# Side-chain recognition between a minibinder and a DUF4178 protein

The target was a DUF4178 domain-containing protein from Thalassolituus, possibly a single domain of it, and the binder was a 76-residue minibinder.

Target sequence: MYNTQHQLELIRGIHPNAYAPQGTSITELSAGGYIEFGGAYYHLVTVSRYLDVKWNNFKKRKNDYWVYELQLVDLMTSEVRWIEWEYDDELEITETLARIALREISHKGQTITLSALAEIAENESGQVTYQGKTYDYVEDDAWAALYYKTEESEPAAVRMFEFTSADNQYLTIEAWDNEDDRPDREAFLSKPLSSSSIQVVQKKPYINKEQ

Starting binder: MKLKFKDSDEIYRFVESRLDEIKSPIVKLFGLLMLLYLQQAKEDPEKALTPEEFKEMEEYAEEFQERIEAEKRAAQ

Here is the predicted structure of the unmutated complex.
């Protein structure tokens, strides 16, 4: 059950004057807003951000480039879903399908290792296999970021290795840099979404003025 | 149009039974949030509606019904 602590305040925050016009972009959505997607209604709980940074030292680049991560909660089922968007000449939207186990990802017949990932990124070429499906490394898909869970959070450093299947599905391996000697690793499957499949219903909570 | 309800279960059933009639996303969202709130109050005795909260929910049920009727009139 997503935030039930102030549910009556959520109802008070829904108003016809707050209805987002048709065609409102997901880029205009703020935490506390609502979308319709796939016939279900979702509350946007958290907006997180990845800032693209230099690979070797995580220092900021001259120009900022952000990838936004949306934590969405289905109002009826409380199921959490994750959508990311970025704007690079056009809006690109990706939905996370599953977290997957690193031990199930293979490269050249063996469980993927950090050294293998580094070699793939250096060579700008390679592939991994997950459950019999092949995902190829694509040029420019290894990048480093500072991750901000909320605006007030201390950032966490991560290196990302992205792979794409022939049917345009994605496999991402994240190597999280930390003060320990070994980075933590996580892996995900995702797919692209069309911006037309998402309707912004309300961009942010409506503030009752007089009452 | 004044709606009177015996208890929160009546409000819940009133809203629930009408959700499929609604085409407007904002009106459907309004109804869904009412159902979520009423479900929580039903499931947890410590969250039972006060008389003031119950009256507020009755007013929202009236608003919900008015929005459905307005949508029907606009639809031809």
């Amino acid at each position: 059950m997503y935030n039930t602590q102030h549910q009556l305040e959520l109802i008070r925050g829904i108003h016809p004057n707050a209805y987002a016009p048709q065609g409102t972009s997901i880029t205009e959505l703020s935490a506390g807003g609502y979308i319709e997607f796939g016939g279900a209604y979702y509350h946007l709980v958290t907006v997180s951000r990845y800032l693209d940074v230099k690979w070797n030292n995580f220092k900021k680049r001259k120009n900022d480039y952000w990838v936004y991560e949306l934590q969405l909660v289905d109002l009826m089922t409380s199921e959490v879903r994750w959508i990311e968007w970025e704007y690079d000449d056009e809006l690109e939207i990706t939905e996370t399908l599953a977290r997957i186990a690193l031990r199930e990802i293979s490269h050249k017949g063996q469980t993927i290792t950090l050294s293998a990932l580094a070699e793939i990124a250096e060579n700008e070429s390679g592939q991994v296999t997950y459950q019999g499906k092949t995902y190829d490394y694509v040029e420019d898909d290894a990048w480093a970021a500072l991750y901000y869970k909320t605006e007030e959070s201390e950032p966490a450093a991560v290196r990302m290795f992205e792979f794409t299947s022939a049917d345009n599905q994605y496999l991402t391996i994240e190597a999280w840099d930390n003060e320990d000697d070994r980075p933590d690793r996580e892996a995900f499957l995702s797919k692209p979404l069309s911006s037309s499949s998402i309707q912004v219903v309300q961009k942010k909570p409506y503030i009752n003025k007089e009452q | 149009m004044k709606l009177k309800f015996k208890d929160s279960d009546e409000i819940y059933r009133f809203v629930e039974s009408r959700l499929d009639e609604i085409k407007s996303p904002i009106v459907k969202l309004f109804g869904l949030l009412m159902l979520l709130y009423l479900q929580q109050a039903k499931e947890d005795p410590e969250k039972a509606l006060t008389p003031e909260e119950f009256k507020e929910m009755e007013e929202y049920a009236e608003e919900f019904q008015e929005r459905i009727e307005a949508e029907k009139r606009a639809a031809q």

The binder lay against the target mainly through helix 2. Its P25, I26 and L29 met a patch formed by target I14, Y19, Y34, Y41 and V201, while its F30, L33, M34 and Y37 surrounded target I11. Binder Q40 hydrogen-bonded to target Q7, and from helix 3, binder E56 formed a salt bridge with target R12.

Each candidate was compared with the parent sequence, meaning the best design up to that point. All structures were computed and all outcomes inferred from them, with nothing measured.

## 1. P25Q

P25Q was predicted to destabilize the complex severely. Binder P25, early in helix 2, had rested against target Y19 and V201, whereas the glutamine candidate could not be placed reliably. A flexible, polar side chain may have been a poor substitute for a rigid, nonpolar ring.

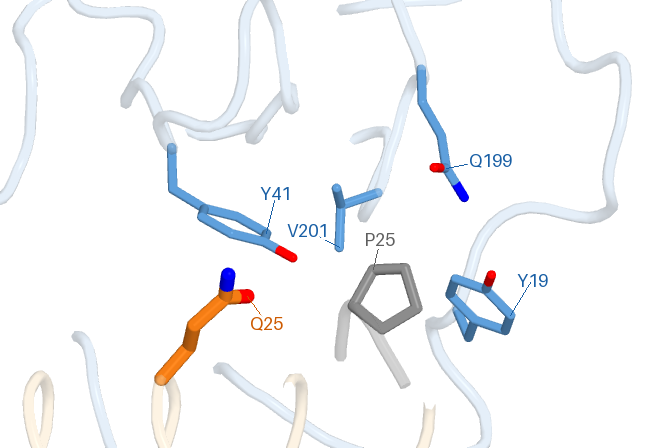
P25Q is overlaid on the parent pose near target Y19, Y41, Q199 and V201, with the old side chain gray, the new one orange and target residues blue. Throughout, dashed lines are the polar contacts of just the one model drawn; the text follows the consensus of the predictions, so the two can differ.

## 2. P25L

With P25L, predicted binding was far weaker. No dependable pose emerged to replace proline's contacts with target Y19 and V201. Since leucine is also nonpolar, proline's compact shape or its restraint on the backbone probably mattered.

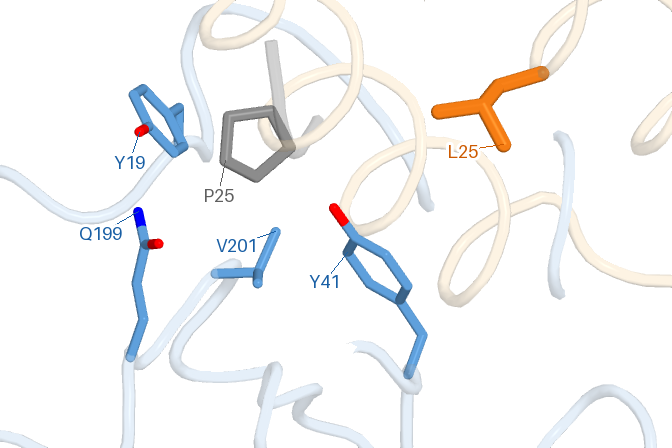
P25L is overlaid on the parent pose beside target Y19, Y41, Q199 and V201.

## 3. L33F

The L33F candidate was expected to be a weaker binder. Binder L33 had sat among target L10, I11, I14 and L75. Phenylalanine kept target I11 but otherwise met T4, Q7, L8 and M76, in a shifted pose that pulled binder P25 off target Y19 and V201. The ring seemed too bulky for leucine's place.

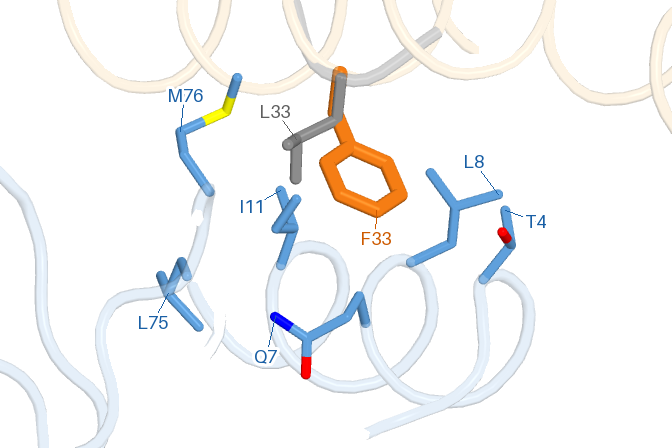
L33F is shown near target T4, Q7, L8, I11, L75 and M76, with the parent laid onto the new pose.

## 4. I26V and L32F

Together, I26V and L32F were predicted to be tolerated, with no clear gain, so the parent sequence stayed. At binder position 26, valine kept target Y19 but lost I14 and V201. At position 32, phenylalanine kept target Y41 and added M76. The effects may have offset each other, or both may have been small.

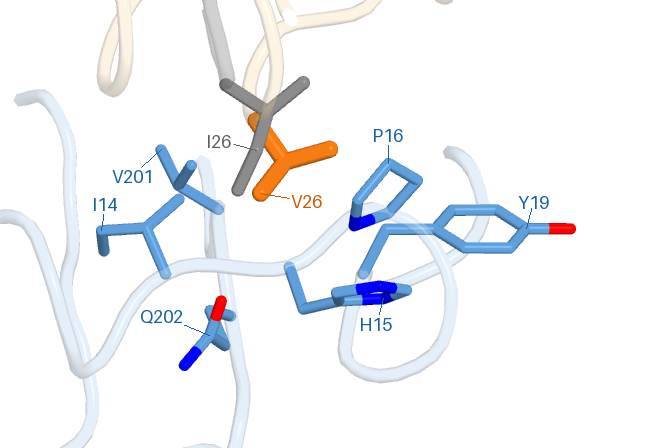
I26V is shown with target I14, H15, P16, Y19 and V201.

## 5. P25I and Y60Q

Combining P25I with Y60Q was predicted to be highly damaging. Binder P25 had touched target Y19 and V201, and binder Y60 had reached target I11 from helix 3, but this candidate's placement was uncertain. Losing proline could have sufficed, judging from the earlier replacements, although neither change was isolated.

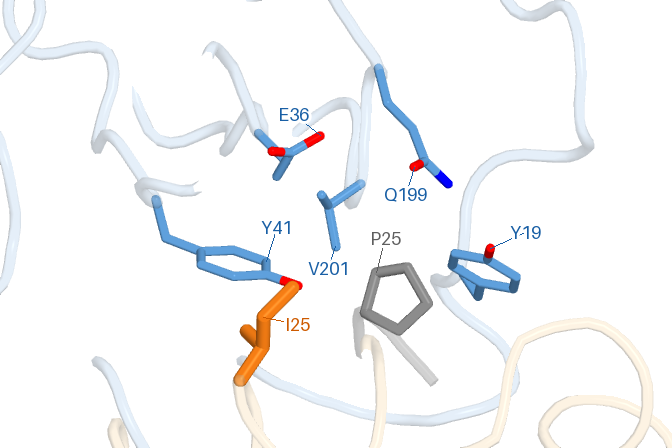
P25I is overlaid on the parent pose near target Y19, E36, Y41, Q199 and V201.

## 6. L29H

Predicted binding was weaker with L29H. Binder L29 had nestled against target I14, Y34 and Y41. Histidine instead hydrogen-bonded to the backbone of target L75 and M76, and the pose moved. The new polar bonding apparently did not repay the loss of hydrophobic packing.

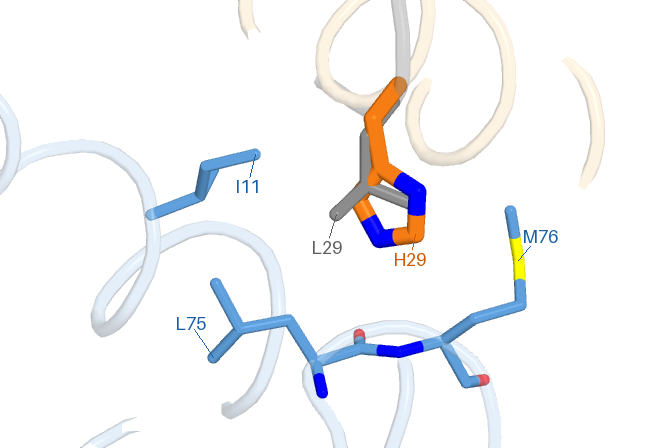
L29H is shown near target I11, L75 and M76, with the parent laid onto the new pose.

## 7. L32E

L32E was predicted to destabilize the complex. Leucine had lain against target Y41, while glutamate only grazed target M76, and binder L33 lost touch with target L10. A carboxylate probably could not cover the aromatic ring as leucine, or the earlier phenylalanine, had.

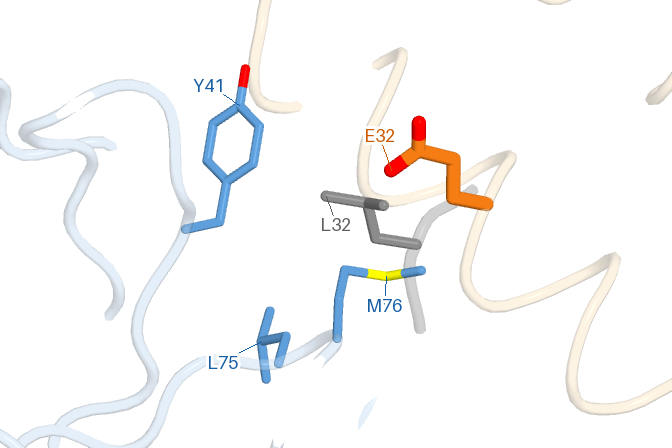
L32E is shown beside target Y41, L75 and M76.

## 8. I26P

I26P was predicted to stabilize the complex and entered the parent sequence. Proline retained isoleucine's contacts with target Y19 and V201 but gave up I14. Binder P25 lost target Y19, while binder L29 gained target V201 and binder M57 gained target I11. Proline often suits the first turn of a helix, and may have stiffened this end while letting its neighbors settle.

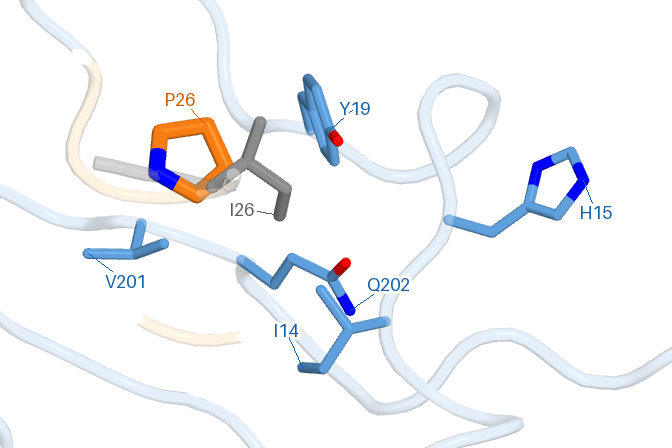
I26P is shown among target I14, H15, Y19, V201 and Q202.

## 9. L33K

The L33K candidate was expected to be a much weaker binder. Lysine hydrogen-bonded to target Q7 and still touched I11, but abandoned leucine's contacts with target L10, I14 and L75. Placing a charge in this hydrophobic hollow likely cost far more than the hydrogen bond returned.

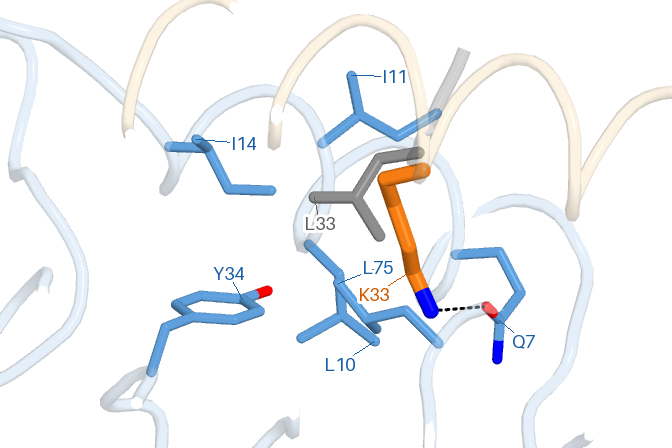
L33K is shown with target Q7, L10, I11, I14, Y34 and L75.

## 10. Y37N and K47M

The pairing of Y37N and K47M was predicted to be very damaging. At binder position 37, asparagine kept target Q7, L8 and I11 but lost T4. In the binder's loop, methionine met target Q5 where lysine had met T4. Binder M34 also left target I11. Removing the broad aromatic ring was a plausible cause, but the two changes could not be separated.

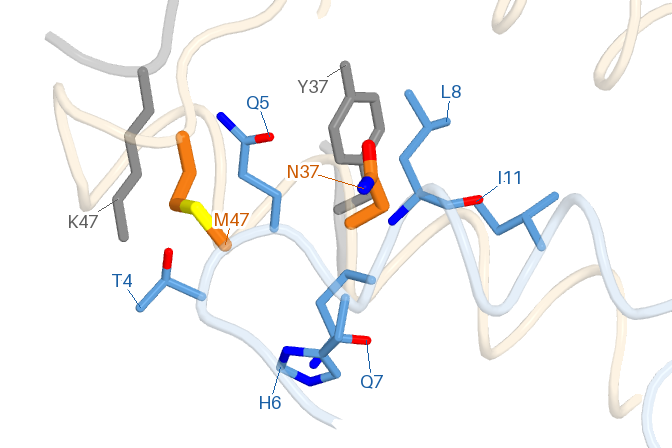
Y37N and K47M are shown along target T4, Q5, Q7, L8 and I11.

## 11. E63K

With E63K, predicted binding was stronger, and the change was carried forward. Neither glutamate nor lysine at this position in binder helix 3 made a lasting contact with the target, so contacts did not explain the gain. Longer-range electrostatics or an effect within the binder remained possibilities.

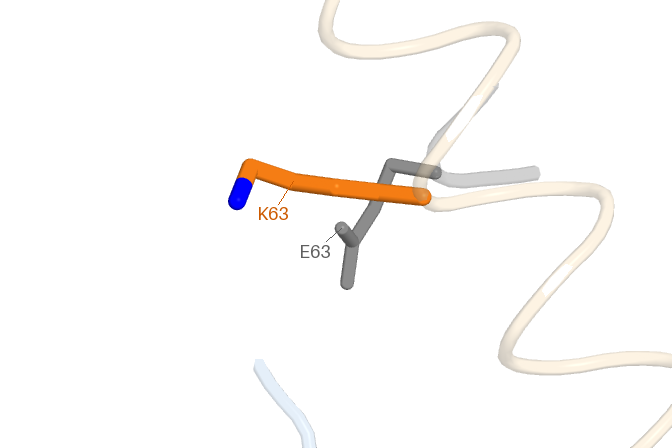
E63K is shown with no target residue near enough to be drawn.

## 12. Q40N and K47N

Q40N with K47N was predicted to be advantageous, and both joined the parent sequence. Binder N40 kept glutamine's contact with target T4 and its hydrogen bond to Q7, but lost a bond to the backbone of target Y2. Binder N47 touched target T4, as lysine had. The contacts offered no clear reason for the gain, and neither change could be credited alone.

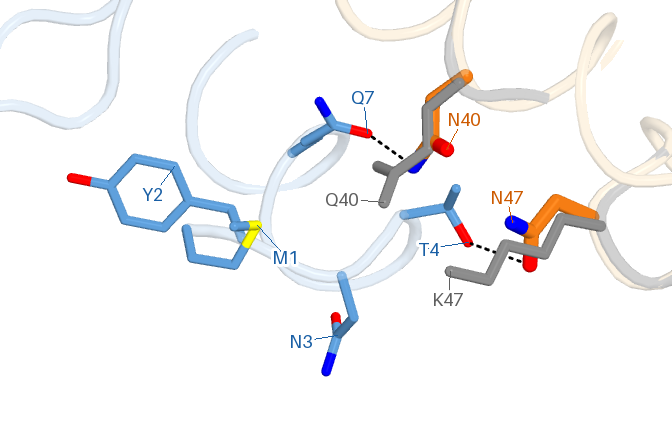
Q40N and K47N are shown near target M1, Y2, N3, T4 and Q7.

## 13. K28P

K28P was predicted to destabilize the complex greatly. Binder K28 had leaned against target Y41, but the proline candidate had no trustworthy binding geometry. Proline lacks a backbone NH, and this far into helix 2 it may have disturbed the helix as well as removing lysine's reach.

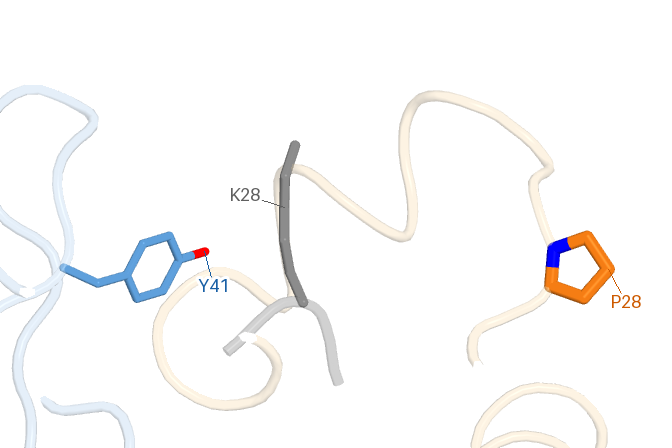
K28P is overlaid on the parent pose next to target Y41.

## 14. E71Q

E71Q left predicted binding about the same and was not retained. Binder E71, in helix 3, had only brushed target Y19, and glutamine made no persistent contact. The negative charge seemed to contribute little.

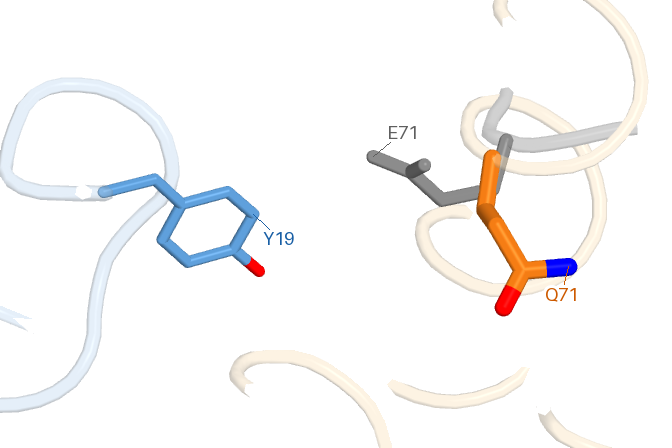
E71Q is shown near target Y19.

## 15. E71R

E71R was predicted to be tolerated without benefit, and the parent sequence was kept. Arginine skimmed target Y19 much as glutamate had. With negative, neutral and positive side chains faring alike, this position appeared peripheral.

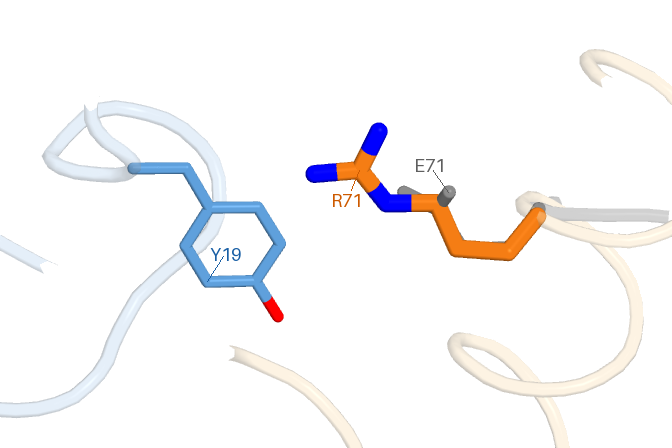
E71R is shown near target Y19.

## 16. P26Y

The P26Y candidate was expected to be a weaker binder. Tyrosine kept target Y19, added I14, H15 and P16, and hydrogen-bonded to the H15 backbone. However, it lost proline's contact with target V201, while binder Y60 left target R12 and binder R67 lost its bond to the backbone of target I14. The large ring may have gained local contacts at the expense of helix 3.

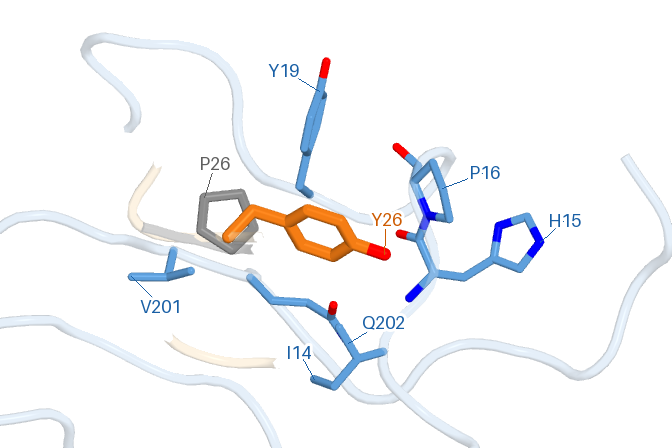
P26Y is shown among target I14, H15, P16, Y19 and V201.

## 17. L33V

Predicted binding was weaker with L33V. Valine held target I11 and I14 but no longer reached L10, Y34 or L75. Alongside the phenylalanine and lysine results, this suggested that the hollow required both leucine's size and its nonpolar character.

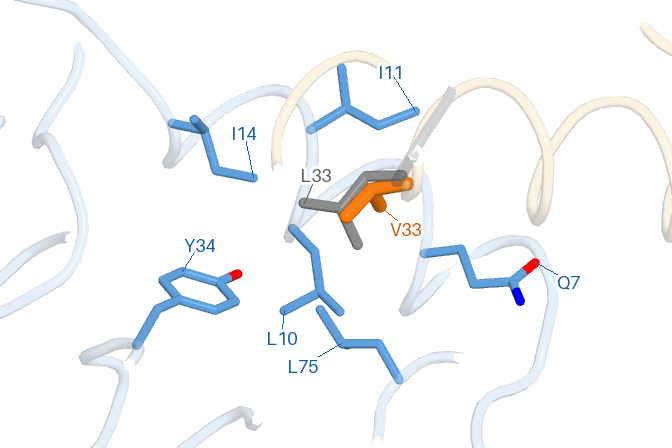
L33V is shown with target Q7, L10, I11, I14, Y34 and L75.

## 18. M34F

M34F was predicted to be severely damaging. Methionine had packed against target I11, which phenylalanine scarcely reached. Binder Y37, M57 and Y60 also lost target L8, I11 and R12, respectively. The rigid ring may have disrupted packing between the binder's helices where flexible methionine had fitted.

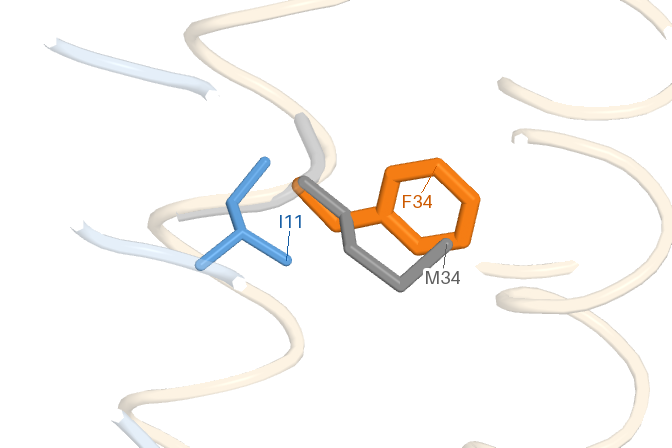
M34F is shown beside target I11.

## The final design

The best design was candidate 12, which carried I26P, Q40N, K47N and E63K. Its interface was modelled with confidence, and its predicted binding was far stronger than that of the starting design.

Final binder: MKLKFKDSDEIYRFVESRLDEIKSPPVKLFGLLMLLYLQNAKEDPENALTPEEFKEMEEYAEKFQERIEAEKRAAQ

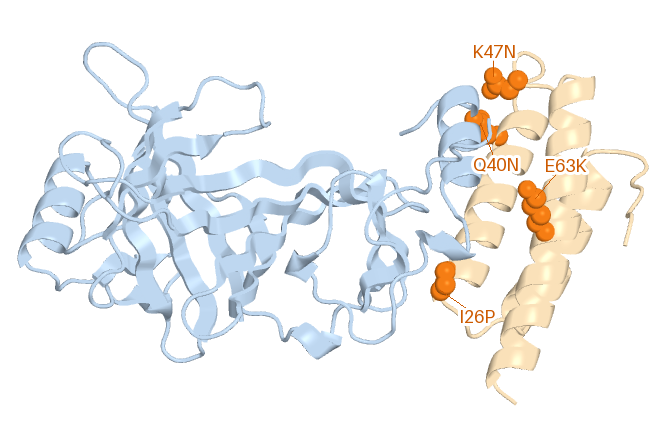
The whole final complex is shown with the target pale blue, the binder pale orange and the side chains that differ from the start as orange spheres.

## What the target wants from a binder

The predictions favored a closely fitted, mostly nonpolar face on helix 2. At one end, they favored prolines at binder positions 25 and 26, against target Y19, Y41, Q199 and V201. In the middle, they favored binder L29 against target I14, Y34 and Y41, and binder L33 among target L10, I11, I14, Y34 and L75. Binder K28 and a nonpolar residue at 32 covered target Y41, while flexible binder M34 met target I11.

Binder Y37 and Y60 remained against the target's helical surface, though each was changed only in combination. Binder F30 and the salt bridge from binder E56 to target R12 persisted untested. At the margins, the predictions favored the asparagine pair at binder positions 40 and 47 and lysine at 63, and were indifferent to charge at 71.

They argued against replacing binder P25, putting proline at 28, placing polar or charged groups at 29, 32 or 33, shortening L33, or introducing aromatic rings at 26, 33 or 34. New hydrogen bonds did not rescue candidates that gave up the nonpolar fit.